The binder covers a broad surface of a phosphohistidine phosphatase from Chitinophagaceae. That surface runs from a pocket rich in arginine and histidine, across an acidic stretch, to a hydrophobic patch edged by polar loops. The binder is an 86-residue minibinder with four helices and a long acidic loop after the first. All structures here, and all gains, losses and ties, are computational estimates rather than measurements.

Target sequence: MKQLIIVRHAKTNIDAPTDFERTLTEKGHNEADEMAQKLLHENIKLDAIISSNAVRALSTAKHFLKAYQHNGMLLNQSIIEAPELYNADVSTFFEVVEGLDDSIQSIALFSHNNGISEFAYKCSNYRNDIVPLPTCGMVGIQVNTESWQQFGTATKQFLFFYAPQKN

Starting binder sequence: NDDDDDDLEEELDLRRLLRLQEPYNAQNGDEDDDDNQSPEQILRLRRAAKAERGSARGRFRARMDEEMDSSGFRRQLQQRRRRQQQ

A model of the two together, with the target as the first chain:
Amino acid sequence: MKQLIIVRHAKTNIDAPTDFERTLTEKGHNEADEMAQKLLHENIKLDAIISSNAVRALSTAKHFLKAYQHNGMLLNQSIIEAPELYNADVSTFFEVVEGLDDSIQSIALFSHNNGISEFAYKCSNYRNDIVPLPTCGMVGIQVNTESWQQFGTATKQFLFFYAPQKN
Amino acid sequence: NDDDDDDLEEELDLRRLLRLQEPYNAQNGDEDDDDNQSPEQILRLRRAAKAERGSARGRFRARMDEEMDSSGFRRQLQQRRRRQQQ
């Protein structure tokens, strides 16, 4: 039984030399910390954290990395960067997940709208109440397969949706 | 080819998703955030990214293989496997 946690990057600044270099706001940093704690309280261990290499996605993922390391609930101690997830379409999300080693049982994946929202929509069996994902919105999916290569056809079950409060 | 069929299904899914949540808005309100893009802008950026990058499957798989070979991760997965076999 495999688990996939889908996370959109946290709130960002609009002032940056390039889109790739946009950083998190102070609110975005706080949201990422809060959502990392929420995931810990689900008692879900993570084998790996995978992220788009854009600054905002990596910064969001680093909050989860630090929280999980502090609690001893992370197997791989470094973020696996996936440049392919920057400005990705839905098919790219499936390709990335299908490329995971089968010994990996649980991951958290960090990327951008609107591709990540479409991915979450499909993986949650087309739930209307979770998309489009807000910043640092987080979706938990149970994946019924022994092999990530079969992820596209595997039965998937929605576990939860969390998002930071607007205030 | 098969990729063309997947692209069409993706476009229809995206348009359905956006129609269910918010009306399409082509005006320049909050378009400096990736949340406020129109369906046409989203699809244009995706087509450009796909054309530039090619297939992600081979590149990511190679990176995953490198990560599995890095110190620690492969050993940790093997150790868990041994514990589960006891």

Each step substitutes binder residues in the parent sequence, the best design so far, and is compared with it.

## Step 1: positions 33 and 60

If aspartate 33 to glutamate and phenylalanine 60 to leucine are introduced, predicted binding is impaired. The variant has no reliable pose. In the parent, loop residue Asp33 pairs with target Arg8, while Phe60 in helix 3 rests on target Ile50, Ala82, Val96, Gly99 and Leu100. Leucine may underfill this hydrophobic patch, but neither substitution is tested alone.

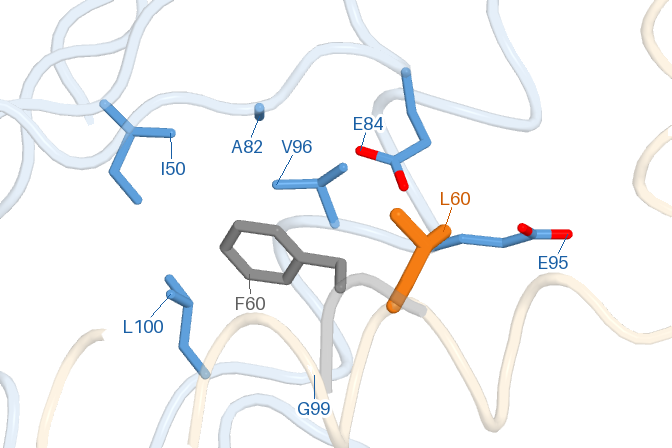
Phenylalanine 60 to leucine near target Ile50, Val96 and Leu100, with the old side chain gray, the new one orange and target residues blue. Dashes in these pictures mark polar contacts in a single prediction; a bond that most other predictions lack is treated as absent in the text.

## Step 2: positions 73 and 80

Phenylalanine 73 to alanine with arginine 80 to serine is predicted to compromise affinity. In helix 4, Phe73 lies against target Asp47, Ala48, Leu75, Asn76 and Ile104, and Arg80 forms a salt bridge with target Asp47 and a hydrogen bond to the Ser103 backbone. Alanine makes no lasting contact and serine only grazes target Leu75. Together, the short side chains probably loosen this helix's hold.

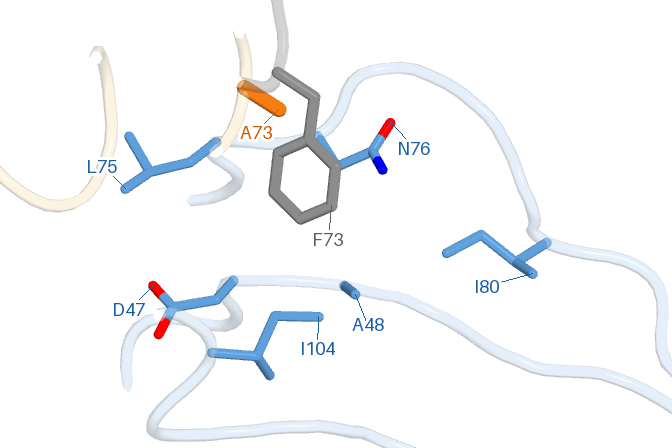
Phenylalanine 73 to alanine near target Ala48, Leu75 and Ile104.

## Step 3: position 67

For glutamate 67 to aspartate, the prediction is a neutral change. Glu67 in helix 3 hydrogen-bonds to target Asn76 and Ser78 and leans on Ile80. Aspartate, one carbon shorter, loses those bonds and only brushes Ile80, which suggests that they contribute little.

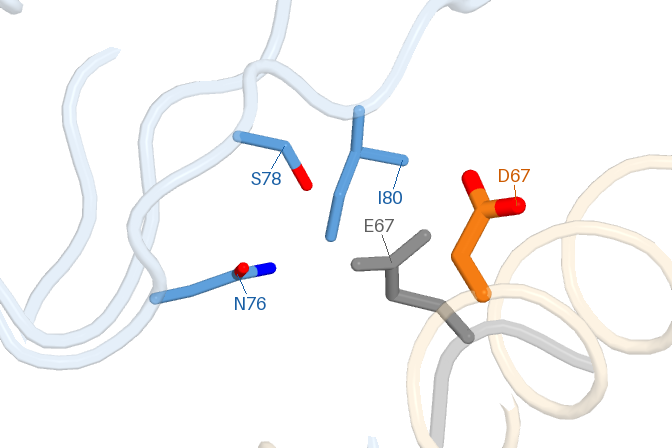
Glutamate 67 to aspartate beside target Asn76, Ser78 and Ile80.

## Step 4: position 10

If glutamate 10 to valine is introduced, the predicted verdict for binding is no change. Glu10 in helix 1 sits near the like charge of target Asp89. Valine removes that pairing and packs against target Lys122 and Tyr126. The chemistry looks better matched, so the contacts do not explain the tie.

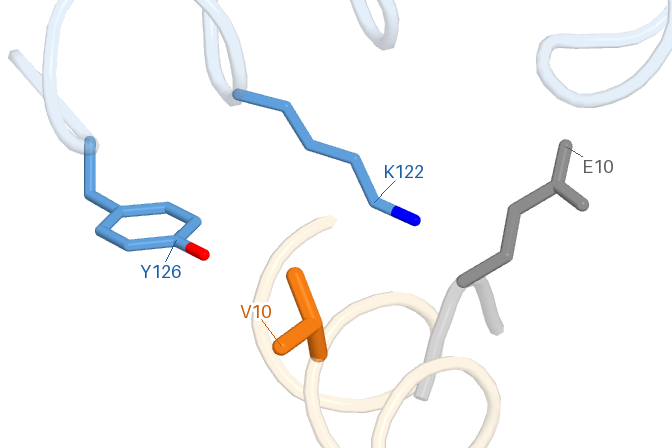
Glutamate 10 to valine near target Lys122 and Tyr126, with the old binder laid onto the new pose.

## Step 5: positions 10 and 20

Glutamate 10 to leucine with leucine 20 to methionine is expected to spare affinity. Leucine at 10 trades the acid near target Asp89 for packing on Lys122. Further along helix 1, Leu20 skims target Tyr121 and Asn128, and methionine is just as loose against Asn128 and Val131. Again, a nonpolar residue at 10 brings no evident benefit.

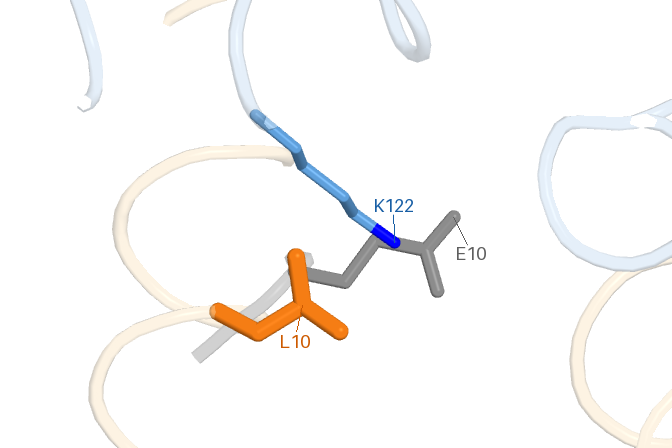
Glutamate 10 to leucine beside target Lys122, with the old binder laid onto the new pose.

## Step 6: positions 59 and 68

For arginine 59 to asparagine with methionine 68 to glutamine, the prediction is a setback. No dependable pose emerges. In the parent's helix 3, Arg59 packs and pairs with target Glu84, and Met68 rests against target Asp101. Losing the positive charge, the nonpolar side chain or both could be responsible.

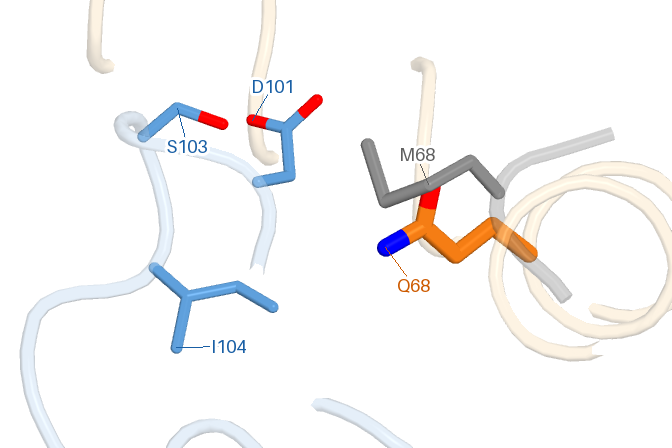
Methionine 68 to glutamine near target Asp101, Ser103 and Ile104.

## Step 7: position 57

With arginine 57 to lysine, predicted binding is unchanged. Arg57 in helix 3 forms a salt bridge with target Glu98, lies against Glu95 and bonds to it through the backbone. Lysine packs on both glutamates without either bond. A long, positive side chain may be enough beside these acids.

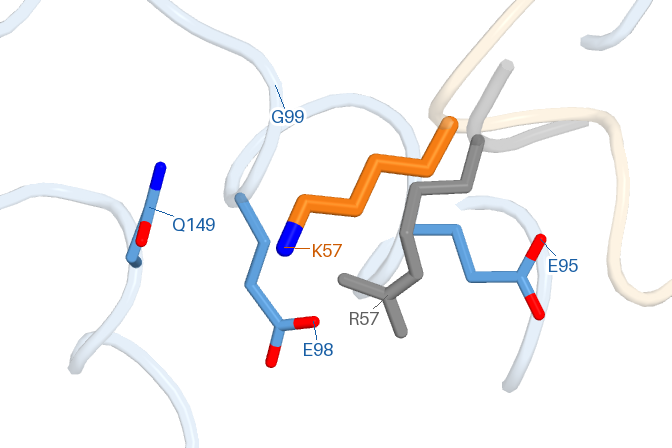
Arginine 57 to lysine beside target Glu95 and Glu98.

## Step 8: position 34

The aspartate 34 to glutamate substitution is predicted to leave affinity intact. Asp34 in the loop pairs with target Arg8 and hydrogen-bonds to His9, whereas glutamate only grazes Arg8. The binder's Asp35 takes up a bond to target His9, so a neighbouring acid may compensate.

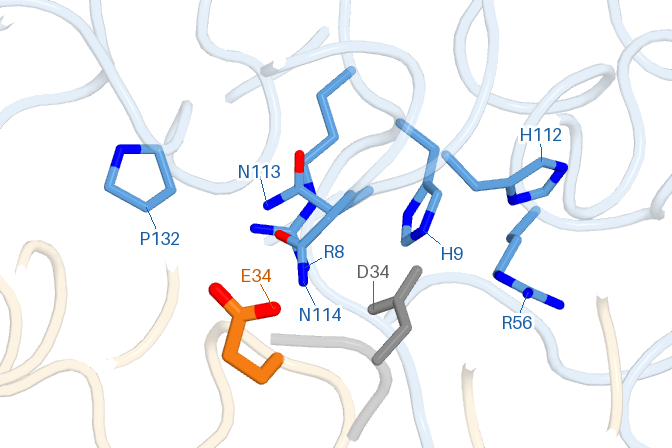
Aspartate 34 to glutamate near target Arg8, His9 and His112.

## Step 9: position 33

For aspartate 33 to proline, the prediction is an improvement. The salt bridge to target Arg8 gives way to proline packing on target Arg22. The binder's Asp32 gains a hydrogen bond to target Thr12 and contact with Thr135. Proline restricts the backbone and may hold the loop so that its other acids meet the basic pocket. This variant becomes the parent sequence.

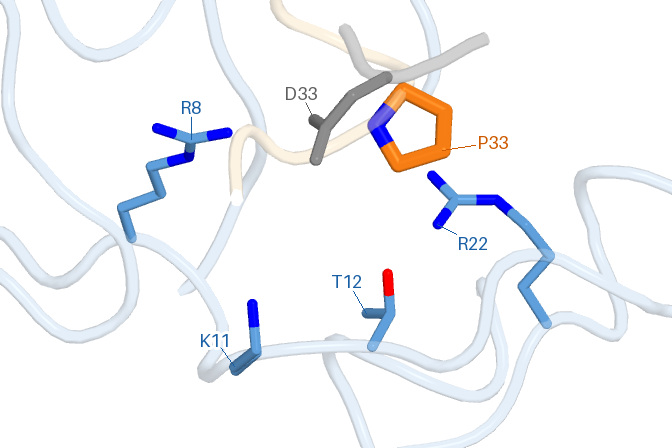
Aspartate 33 to proline near target Arg8, Thr12 and Arg22.

## Step 10: positions 17 and 32

If leucine 17 to histidine and aspartate 32 to glutamine are introduced, binding is predicted to suffer. Leu17 in helix 1 packs on target Glu118 and Val131, while histidine only brushes Tyr121. Asp32 pairs with target Arg8 and Arg22 and bonds to Thr12, while uncharged glutamine holds no stable contact. The pose shifts, and the binder's Pro33 leaves target Arg22. The lost charge is a plausible cause, though the histidine may also fit poorly.

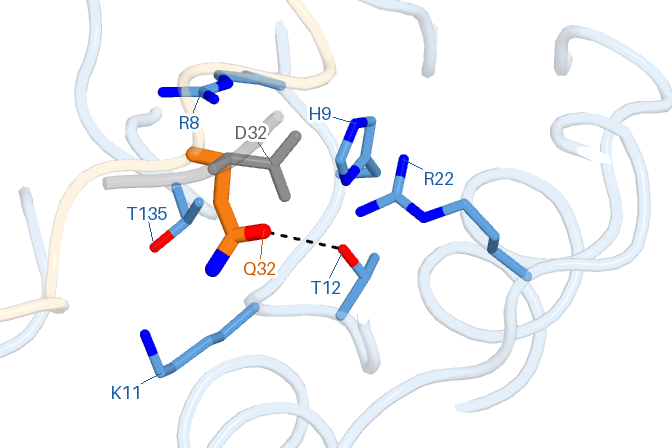
Aspartate 32 to glutamine near target Arg8, Thr12 and Arg22.

## Step 11: positions 9 and 53

Glutamate 9 to serine with arginine 53 to glutamine is expected to preserve affinity. Neither residue at position 9 in helix 1 keeps a contact with the target. Arg53 in helix 2 lies on target Pro83 and Glu84 and bonds to the Tyr86 backbone. Glutamine loses the bond and most of the packing, so these contacts appear dispensable here.

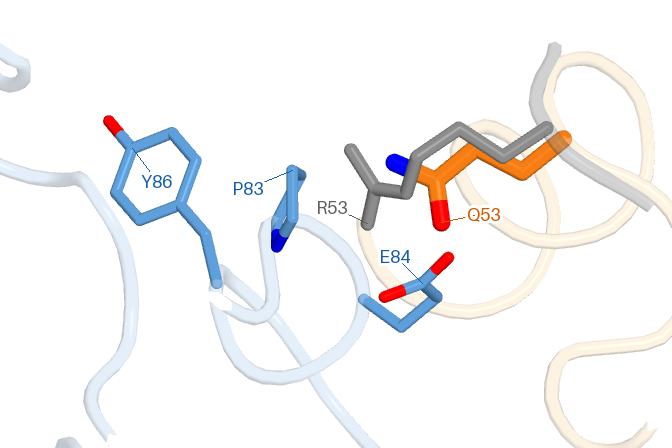
Arginine 53 to glutamine beside target Pro83, Glu84 and Tyr86.

## Step 12: positions 17 and 30

For leucine 17 to threonine with aspartate 30 to isoleucine, the prediction is an improvement. Threonine keeps leucine's packing on target Glu118 and Val131, adds Tyr121 and hydrogen-bonds to Asn114. Its methyl and hydroxyl groups seem suited to this partly polar site. In the loop, isoleucine gives up Asp30's backbone bond to target Lys11 and salt bridge with Lys27, and finds no steady partner. The contacts point to threonine, but the pair is not separated. Both substitutions join the parent sequence.

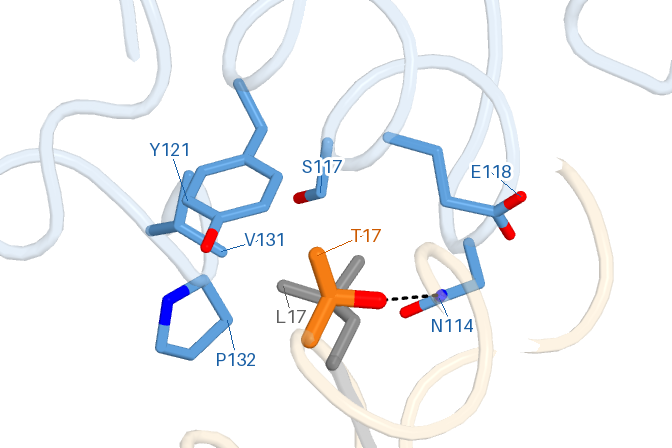
Leucine 17 to threonine among target Asn114, Glu118, Tyr121 and Val131.

## Step 13: position 34

If aspartate 34 to glutamate is introduced into this new parent, predicted binding stays level. Asp34 now pairs with target Arg22 and Arg56 and touches Asn113, close to the like charge of Asp19. Glutamate pairs with target Arg8 and Arg56, bonds to His9 and the Asn113 backbone, and packs on His112. Meanwhile, the binder's Glu31 replaces Asp32 as a partner of target Arg8. The loop's acids may simply be exchanging partners.

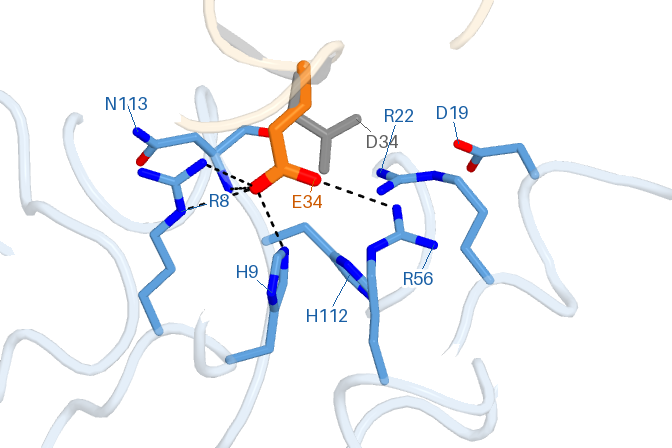
Aspartate 34 to glutamate among target Arg8, His9, Arg22 and Arg56.

## Step 14: position 73

The phenylalanine 73 to leucine substitution is predicted to spare affinity. Leucine keeps the packing on target Leu75 and Asn76 but loses Asp47, Ala48 and Ile104, while the binder's Arg74 gains a salt bridge with target Asp101. An aromatic ring thus seems unnecessary here. The loss in step 2 could reflect alanine's much smaller size, the removal of Arg80, or both.

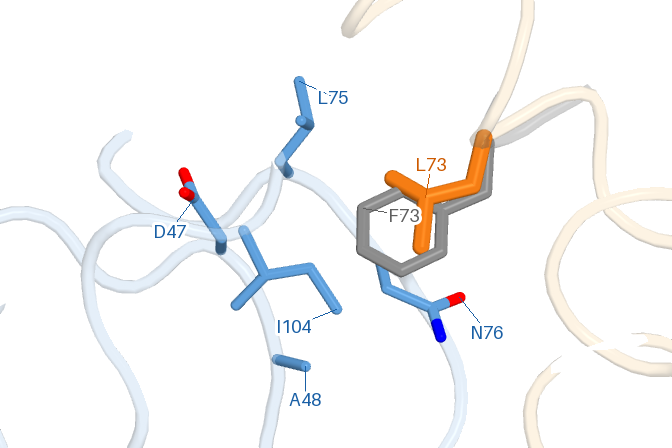
Phenylalanine 73 to leucine near target Leu75, Asn76 and Ile104.

## Step 15: positions 34 and 50

For aspartate 34 to glutamate with lysine 50 to arginine, the prediction is a neutral change. Glutamate rearranges the loop's contacts as in step 13. In helix 2, Lys50 pairs with target Asp89 and bonds to Ser91. Arginine keeps Asp89, adds a salt bridge with Glu95 and bonds to Thr92 instead. Either positive side chain appears to suit this acidic stretch.

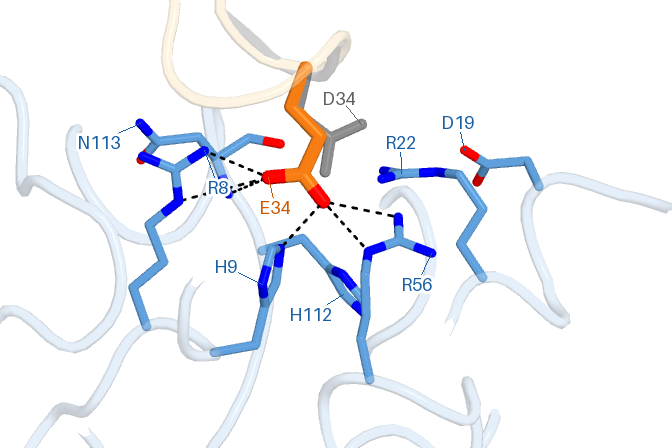
Aspartate 34 to glutamate near target Arg8, Arg56, His112 and Asn113.

## What this target wants

The best design is the one from step 12, carrying leucine 17 to threonine, aspartate 30 to isoleucine and aspartate 33 to proline. It is predicted to bind far better than the starting binder, and its interface is modelled with confidence.

Final binder sequence: NDDDDDDLEEELDLRRTLRLQEPYNAQNGIEDPDDNQSPEQILRLRRAAKAERGSARGRFRARMDEEMDSSGFRRQLQQRRRRQQQ

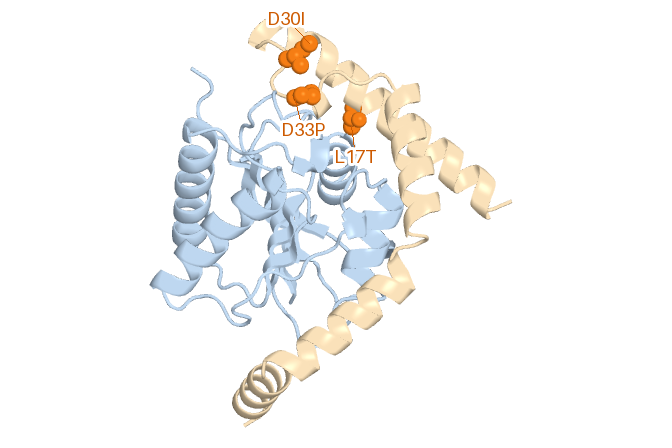
The final complex, with the target pale blue, the binder pale orange and side chains that differ from the start as orange spheres.

At the target's basic pocket of Arg8, Arg22 and Arg56, the predictions favor an acidic binder loop, with Asp32, either acid at 34 and proline at 33. Beside target Asn114 and Val131, they favor the small, partly polar Thr17, tested only together with Ile30. Along the target's acidic stretch, they favor keeping positive residues such as binder Arg46 and Arg59, with lysine or arginine accepted at 50 and 57.

The hydrophobic patch around target Val96 and Leu100 is covered by binder Phe60 and Met64. Next to it, phenylalanine or leucine serves at binder position 73, and Arg80 pairs with target Asp47. Binder positions 9, 10, 20, 53 and 67 tolerate the substitutions tried.

The predictions argue against shrinking 73 and 80 together, and against the pairs Glu33 with Leu60, Asn59 with Gln68, and His17 with Gln32, although no single member can be blamed. Extra contacts alone, as at positions 10, 34 and 50, are not enough to raise predicted affinity.